Side-chain chemistry at the interface of a minibinder with UPF0102 protein D9O50_07870

The site on the bacterial UPF0102 protein D9O50_07870 posed a problem of mixed chemistry. Along one helix and its neighbouring loops, aliphatic and aromatic groups lay among basic side chains and exposed backbone. A binder had to cover the nonpolar surface without leaving the polar groups deprived of both water and a bonding partner.

The target sequence was: MTECNDGGGAGSARRTSTARQVAGDGAEDRALAYLQQQGLRLCTRNFRCKAGEIDLIMNERVNAHDTLVFIEVRKRSSMRYGGAAGSVTPAKQARLIRAAHWYLARYRTMPPCRFDVIAFEREEMSWLKNAFAAA

The starting design, a helical minibinder of 78 residues, was: MSEEEREEAEREARFPANLLLSALRHFEKEVEYYQKLIKAAGENAEEPKKEMEEMIGEYLDLFEHIYGKFRKAMEMLQ

Predicted starting complex, target first:
């Protein structure tokens, strides 16, 4: 079991970090529940490493084929702000891809992978599969 | 140890190298991205240059991390 973050001793930053819990847990919880209802299985939540963070890492099994899915959960704050502006920027994509490589180092063979986005606009949720290419 | 088991162990020992190759290909793409960004920025290139330097440092850390996995995998073949 490999953690990319903090060395993890007793009296660690975890206790200090409790007061700075991740904002937006409600949206992430809704995304997780929805994806589990769609048949995905949770691998890791809130993965942190030197390259950044990945909100959800899940496994999708279709006809005996497993795919590792790296998921970014986003909230949109304006009805007039949409379309291409709601997509993950190239800089954010690159950070997510770097973080994915940190996570993949725990595997023994290269799993098929993809990146998805769960986007919330008001009360509406959309699931964008293969939102951007890693290779 | 069966021949199949040995062959599988050898494939698994090569995985960190495969992951390193994947990271290197993506590193090359990011270098190209920042080179274009810096060229387009002209006199305002200070921030994208700083970002490129940070990106390079992060890849060096990642390469070192994957290399550690490679060393461990090779030790398990012995």

A script chose the substitutions, and each mutant was built on and compared with the best design so far, termed the incumbent. All structures and outcomes reported here were computed, and remain plausible predictions untested by experiment.

1. Glu30Arg/Leu62Val altered both binder helices. Glu30, in the first, had touched target Ala94 and formed a salt bridge with Arg98, while Leu62, in the second, had rested on target His101 and Trp102. The pair left the binder's predicted hold about as it was, and the starting design remained the incumbent. Arg30 kept the Ala94 contact without the salt bridge, and Val62 lay against target Arg98. New contacts, including a hydrogen bond from binder His65 to the backbone of target Trp102, may have offset the losses.

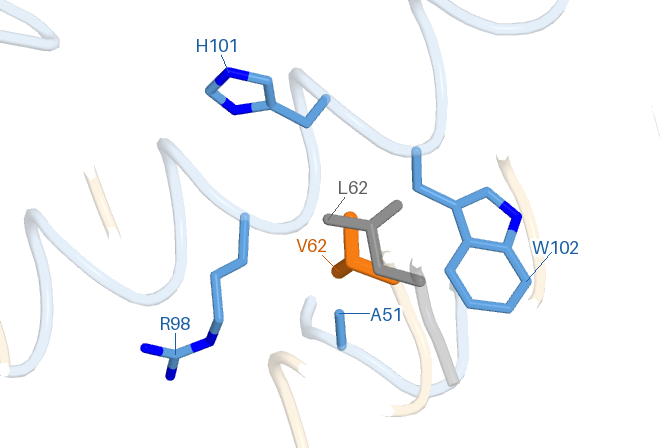
Leu62Val near target Arg98, His101 and Trp102, with the old side chain in gray, the new one in orange and target residues in blue. Here and below, any dashes link polar atoms that lie close in one sampled model; a bond that most other predictions lack is treated as absent in the text.

2. Lys69Trp replaced a second-helix lysine that had leaned on target Ala105. The modelled complex suggested that binding was far looser than in the incumbent. Trp69 reached target Ala105, Tyr107 and Arg108, but the binder shifted and its Phe15 lost contact with Tyr107. The rigid indole probably could not be accommodated without disturbing the existing fit.

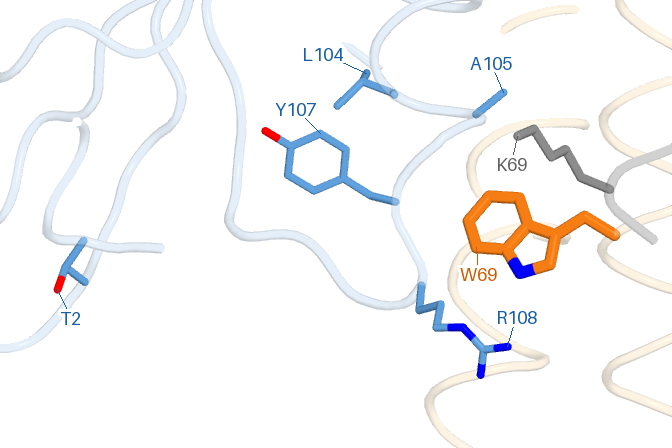
Lys69Trp beside target Leu104, Ala105, Tyr107 and Arg108.

3. Asp61Asn removed the charge from a second-helix residue that had lain against target Lys50. Given this substitution, the mutant was expected to bind about as well as the incumbent. Asn61 only grazed target Trp102, which suggested that the aspartate's contact with Lys50 contributed little.

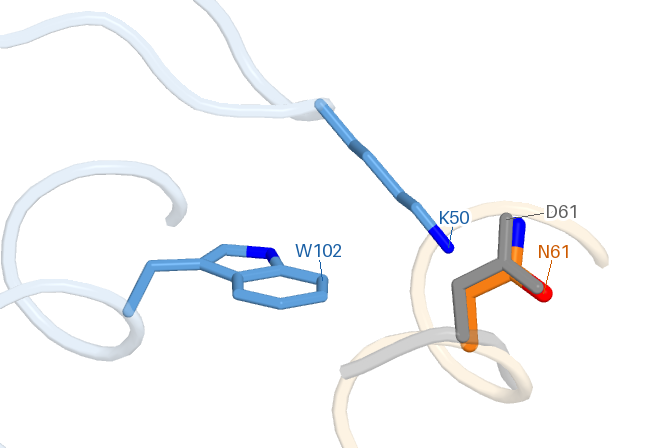
Asp61Asn with target Lys50 and Trp102.

4. Ser22His enlarged a first-helix residue that had been hydrogen-bonded to target His101. Once it was made, the binder was predicted to grip about as tightly as the incumbent. His22 gave up the bond and settled against target Met110, apparently trading one modest interaction for another.

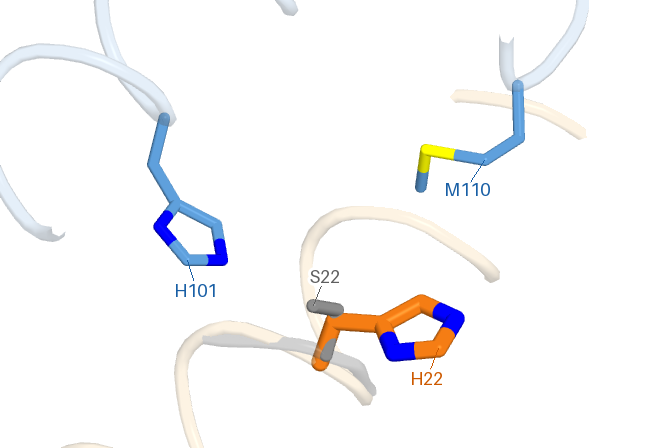
Ser22His with target His101 and Met110.

5. Ala45Ser added a hydroxyl at a second-helix position with no consistent target contact. Computed affinity was essentially unaltered. The serine likewise stayed clear of the target, as suited a position outside the interface. Binder Leu19 lost its contact with target Met110 at no evident cost.

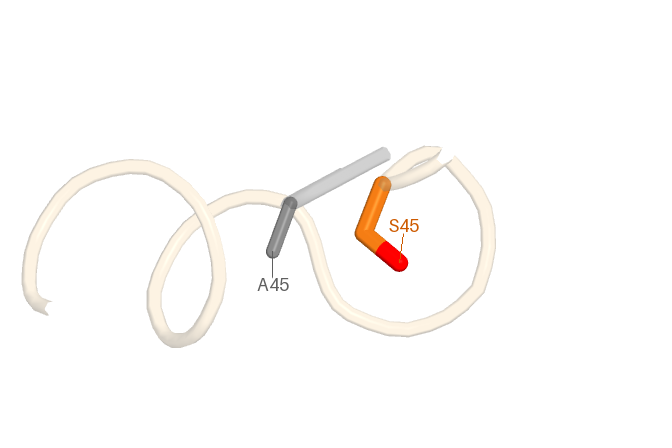
Ala45Ser, with no target residue near enough to be drawn.

6. Glu30Lys reversed the charge of the glutamate that had touched target Ala94 and paired with Arg98. Relative to the incumbent, the modelled interaction became far weaker. Lys30 still met Ala94 but lost the salt bridge, while a new one joined binder Asp61 to target Lys50. Replacing an acid with a base near Arg98 was a plausible cause, yet arginine had been tolerated here in mutant 1. Either the two bases behaved differently or Leu62Val had compensated, so charge alone was an incomplete explanation.

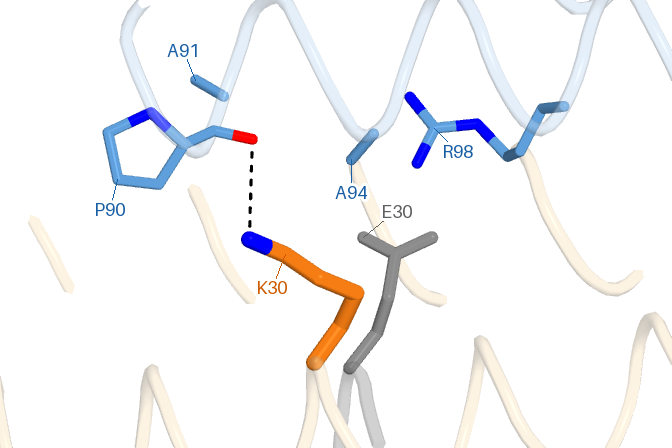
Glu30Lys near target Pro90, Ala91, Ala94 and Arg98.

7. Glu12Arg reversed another first-helix charge, one that had formed a salt bridge with Arg108 in a target loop. It left the predicted hold on the target much as it was. Arg12 stayed against Arg108 despite their like charges, and binder Asp61 gained a salt bridge with target Lys50. Water may have screened the repulsion, or the new ion pair may have balanced it.

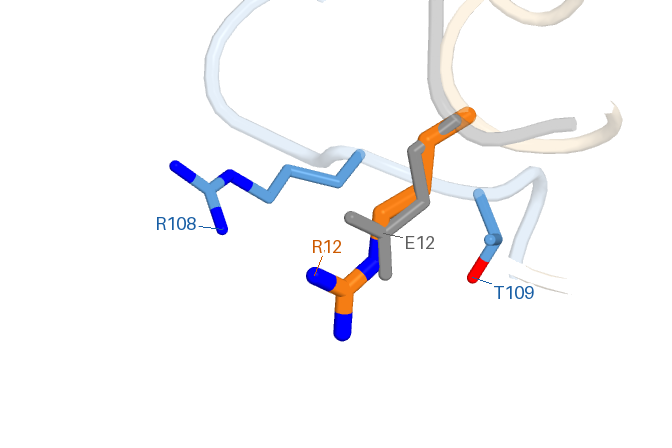
Glu12Arg with target Arg108 and Thr109.

8. Lys29Arg exchanged a first-helix lysine that had donated a hydrogen bond to the backbone of Ala135, the target's last residue. The model suggested no appreciable change in binding. Arg29 merely brushed target Ala134 and Ala135, so the lysine's bond was probably of little value.

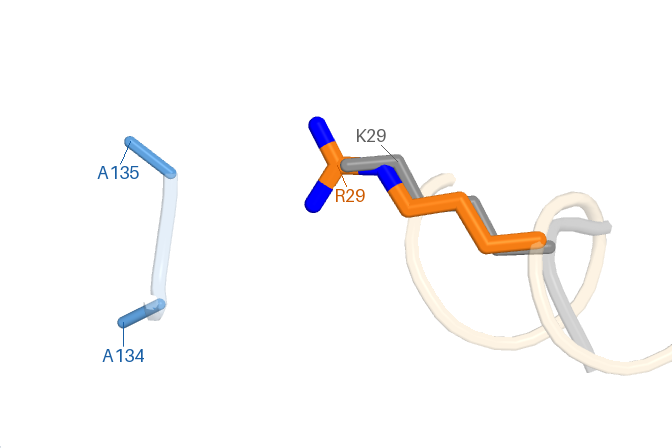
Lys29Arg with target Ala134 and Ala135.

9. His26Asn placed a smaller amide where a first-helix histidine had rested on target Ile97. Given this change, the mutant was expected to surpass the incumbent in binding, and it became the new incumbent. Asn26 retained Ile97, reached target Ala134 and Ala135, and hydrogen-bonded to the Ala135 backbone. Binder Arg25 also bonded to that backbone, and both Arg25 and Lys29 closed against Ala135. The compact amide may have allowed the target's C-terminus to approach the helix.

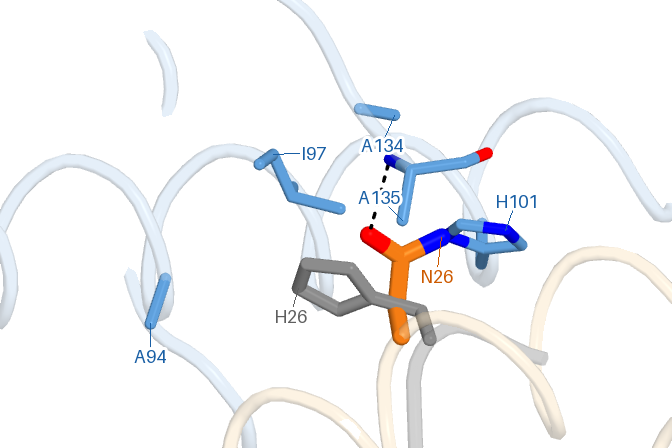
His26Asn among target Ile97, His101, Ala134 and Ala135.

10. Met55His/Glu58Arg changed two second-helix neighbours of target Arg98, which Met55 had scarcely reached and Glu58 had held in a salt bridge. With both in place, the binder was predicted to grip about as tightly as the incumbent, and neither was kept. His55 touched target Ala91 and hydrogen-bonded to Arg98, while Arg58 lay along target Ala51 and Arg98. These contacts may have made up for the lost ion pair, although the two contributions could not be separated.

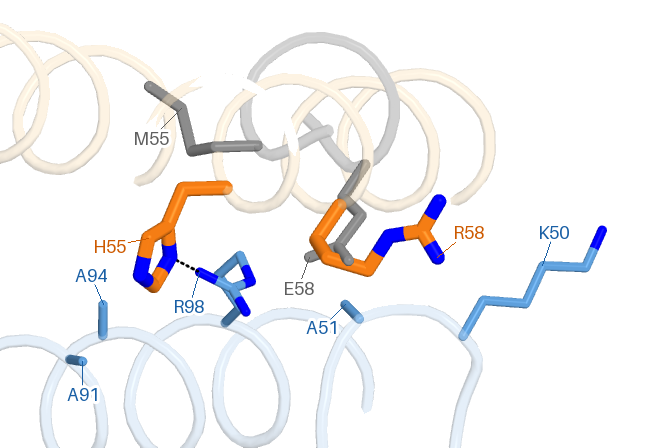
Met55His/Glu58Arg near target Ala51, Ala91 and Arg98.

11. Leu19Glu put an acid in place of the first-helix leucine that had nestled among target His101, Leu104, Ala105 and Met110. Predicted affinity was severely compromised. Glu19 kept only the Met110 contact, and binder Arg25 lost its hydrogen bond to target Ala135. A carboxylate is costly to strip of water, and this largely nonpolar patch presumably offered little in return.

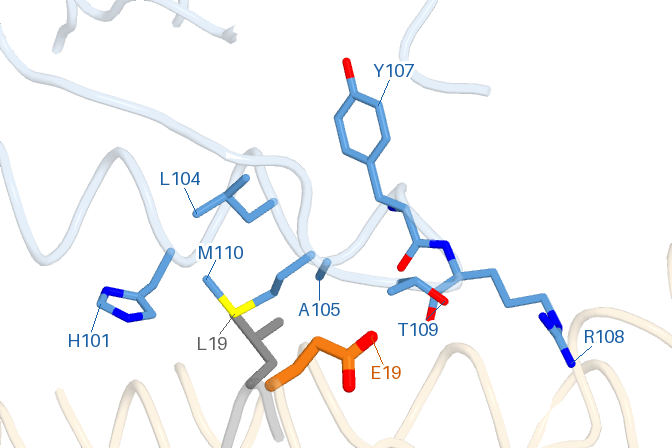
Leu19Glu facing target His101, Leu104, Ala105 and Met110.

12. Glu58Gln neutralised the second-helix partner of target Arg98 while preserving its shape. Relative to the incumbent, the computed interaction was neither stronger nor weaker. Gln58 formed a hydrogen bond to Arg98 in place of the salt bridge, which implied, in agreement with mutant 10, that negative charge was dispensable here.

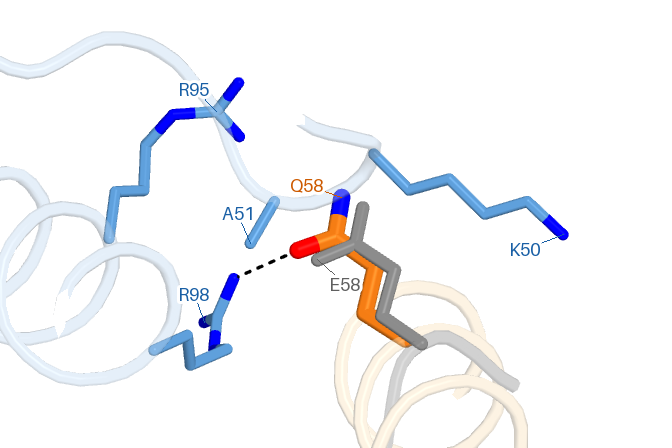
Glu58Gln with target Lys50, Ala51, Arg95 and Arg98.

13. Leu19Gly/Leu62Met removed the side chain that had contacted target His101, Leu104, Ala105 and Met110, and lengthened the one on target His101 and Trp102. The pair left the predicted hold looser than the incumbent's. Met62 preserved the leucine's partners, whereas Gly19 made only glancing contact. Lost nonpolar burial at position 19, perhaps with glycine's poor helix propensity, was the likelier cause, though neither substitution was tested alone.

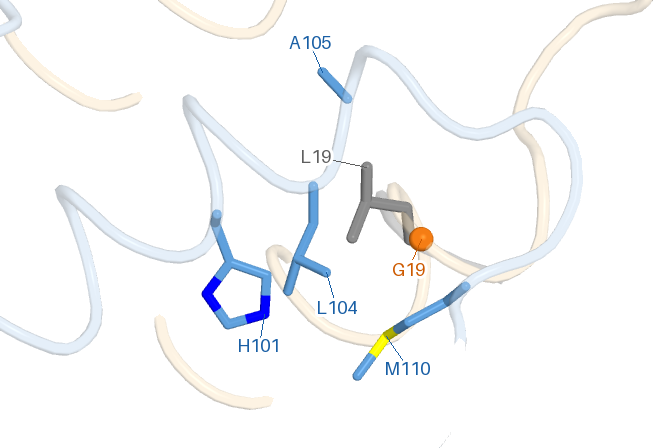
Leu19Gly with target His101, Leu104, Ala105 and Met110.

14. Phe15Tyr/Tyr59Asn altered an aromatic residue on each helix. Phe15 had lain along the target loop from Tyr107 to Met110, and Tyr59 against target Arg98. The modelled complex suggested tighter binding, and this mutant became the incumbent. Tyr15 kept the loop contacts and added a hydrogen bond to the backbone of target Leu104. Asn59 hardly reached Arg98, but binder Leu62 now met that arginine, and binder His65 hydrogen-bonded to both the backbone and side chain of target Trp102. Binder Arg25 let go of target Ala135. Either the added hydroxyl or a closer seating of the second helix could have explained the gain.

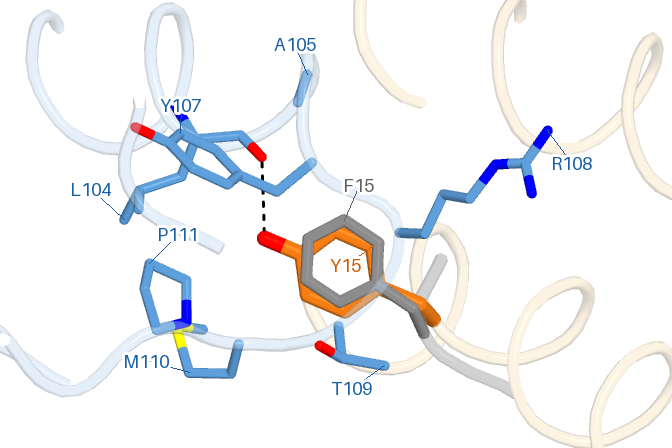
Phe15Tyr beside target Leu104 and the loop from Tyr107 to Pro111.

15. His65Trp enlarged the second-helix histidine that had rested on target Trp102 and bonded to its backbone and side chain. Given this substitution, the mutant was expected to fall short of the incumbent in binding. Trp65 still touched Trp102, kept the backbone bond and reached target Ala105, but the side-chain bond disappeared. Extra nonpolar contact apparently did not replace it, and an indole nitrogen, unlike an imidazole nitrogen, cannot accept a hydrogen bond.

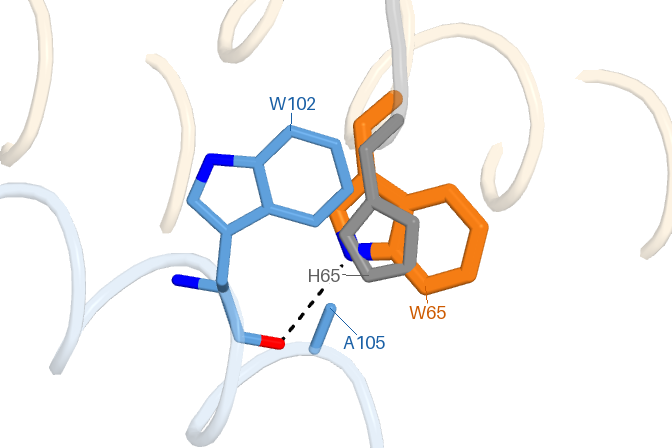
His65Trp with target Trp102 and Ala105.

16. His65Ile replaced the same hydrogen-bonding partner of target Trp102 with a branched hydrocarbon. Once it was made, the binder was predicted to grip more loosely than the incumbent. Ile65 touched Trp102 without bonding to it, and a new salt bridge from binder Glu8 to target Arg108 did not redress the loss. Together with mutant 15, this suggested that histidine's polar interactions mattered more than bulk or hydrophobicity.

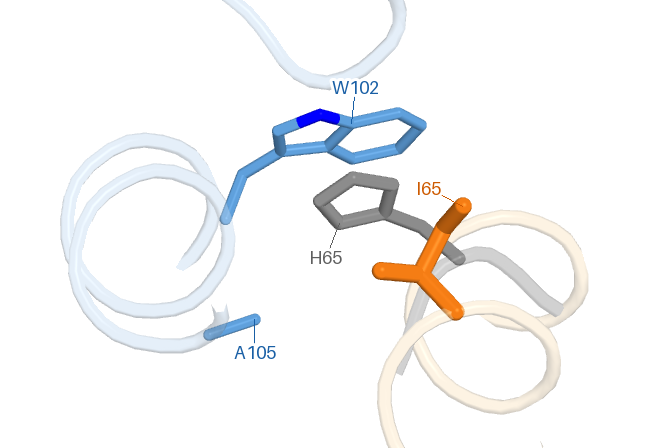
His65Ile with target Trp102 and Ala105.

17. Tyr15Phe removed the hydroxyl that had bonded to the backbone of target Leu104, while leaving binder Asn59 in place. Predicted affinity was essentially unaltered, and the incumbent kept its tyrosine. Phe15 maintained the contacts from target Tyr107 to Met110, so the ring appeared sufficient. The gain in mutant 14 therefore probably owed more to Tyr59Asn, perhaps because removing that ring let the second helix settle.

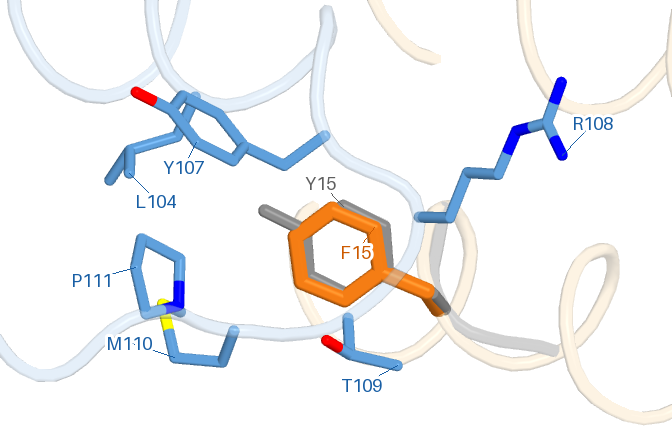
Tyr15Phe beside target Leu104 and the loop from Tyr107 to Pro111.

The best design overall was mutant 14, which carried Phe15Tyr/His26Asn/Tyr59Asn. Its interface was modelled with confidence, and its predicted binding was far better than that of the starting design.

Its sequence was: MSEEEREEAEREARYPANLLLSALRNFEKEVEYYQKLIKAAGENAEEPKKEMEEMIGENLDLFEHIYGKFRKAMEMLQ

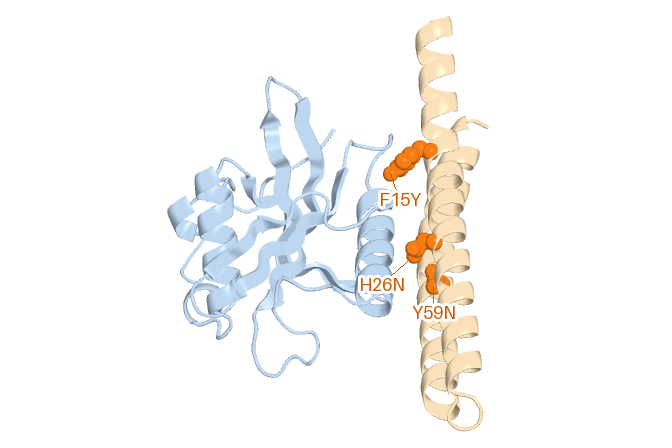
The whole final complex, with the target in pale blue, the binder in pale orange and the side chains that differ from the start as orange spheres.

Taken together, the predictions favoured a nonpolar centre bordered by well-fitted polar groups. On the binder's first helix, this meant leucine at position 19 against target His101, Leu104 and Ala105, and either phenylalanine or tyrosine at 15 along the adjoining loop. Asparagine was preferred to histidine at 26, beside target Ile97, although its contacts with the target's C-terminus did not persist in the final model. Glutamate at 30 remained the safest partner for target Arg98. On the second helix, the predictions favoured histidine at 65 for bonding to target Trp102 and, by inference, asparagine over tyrosine at 59, with Leu62 spanning target Arg98, His101 and Trp102. The acids at binder positions 12, 58 and 61 each appeared replaceable. The changes to avoid were an acid or, probably, glycine at 19, lysine at 30, tryptophan or isoleucine at 65, and tryptophan at 69.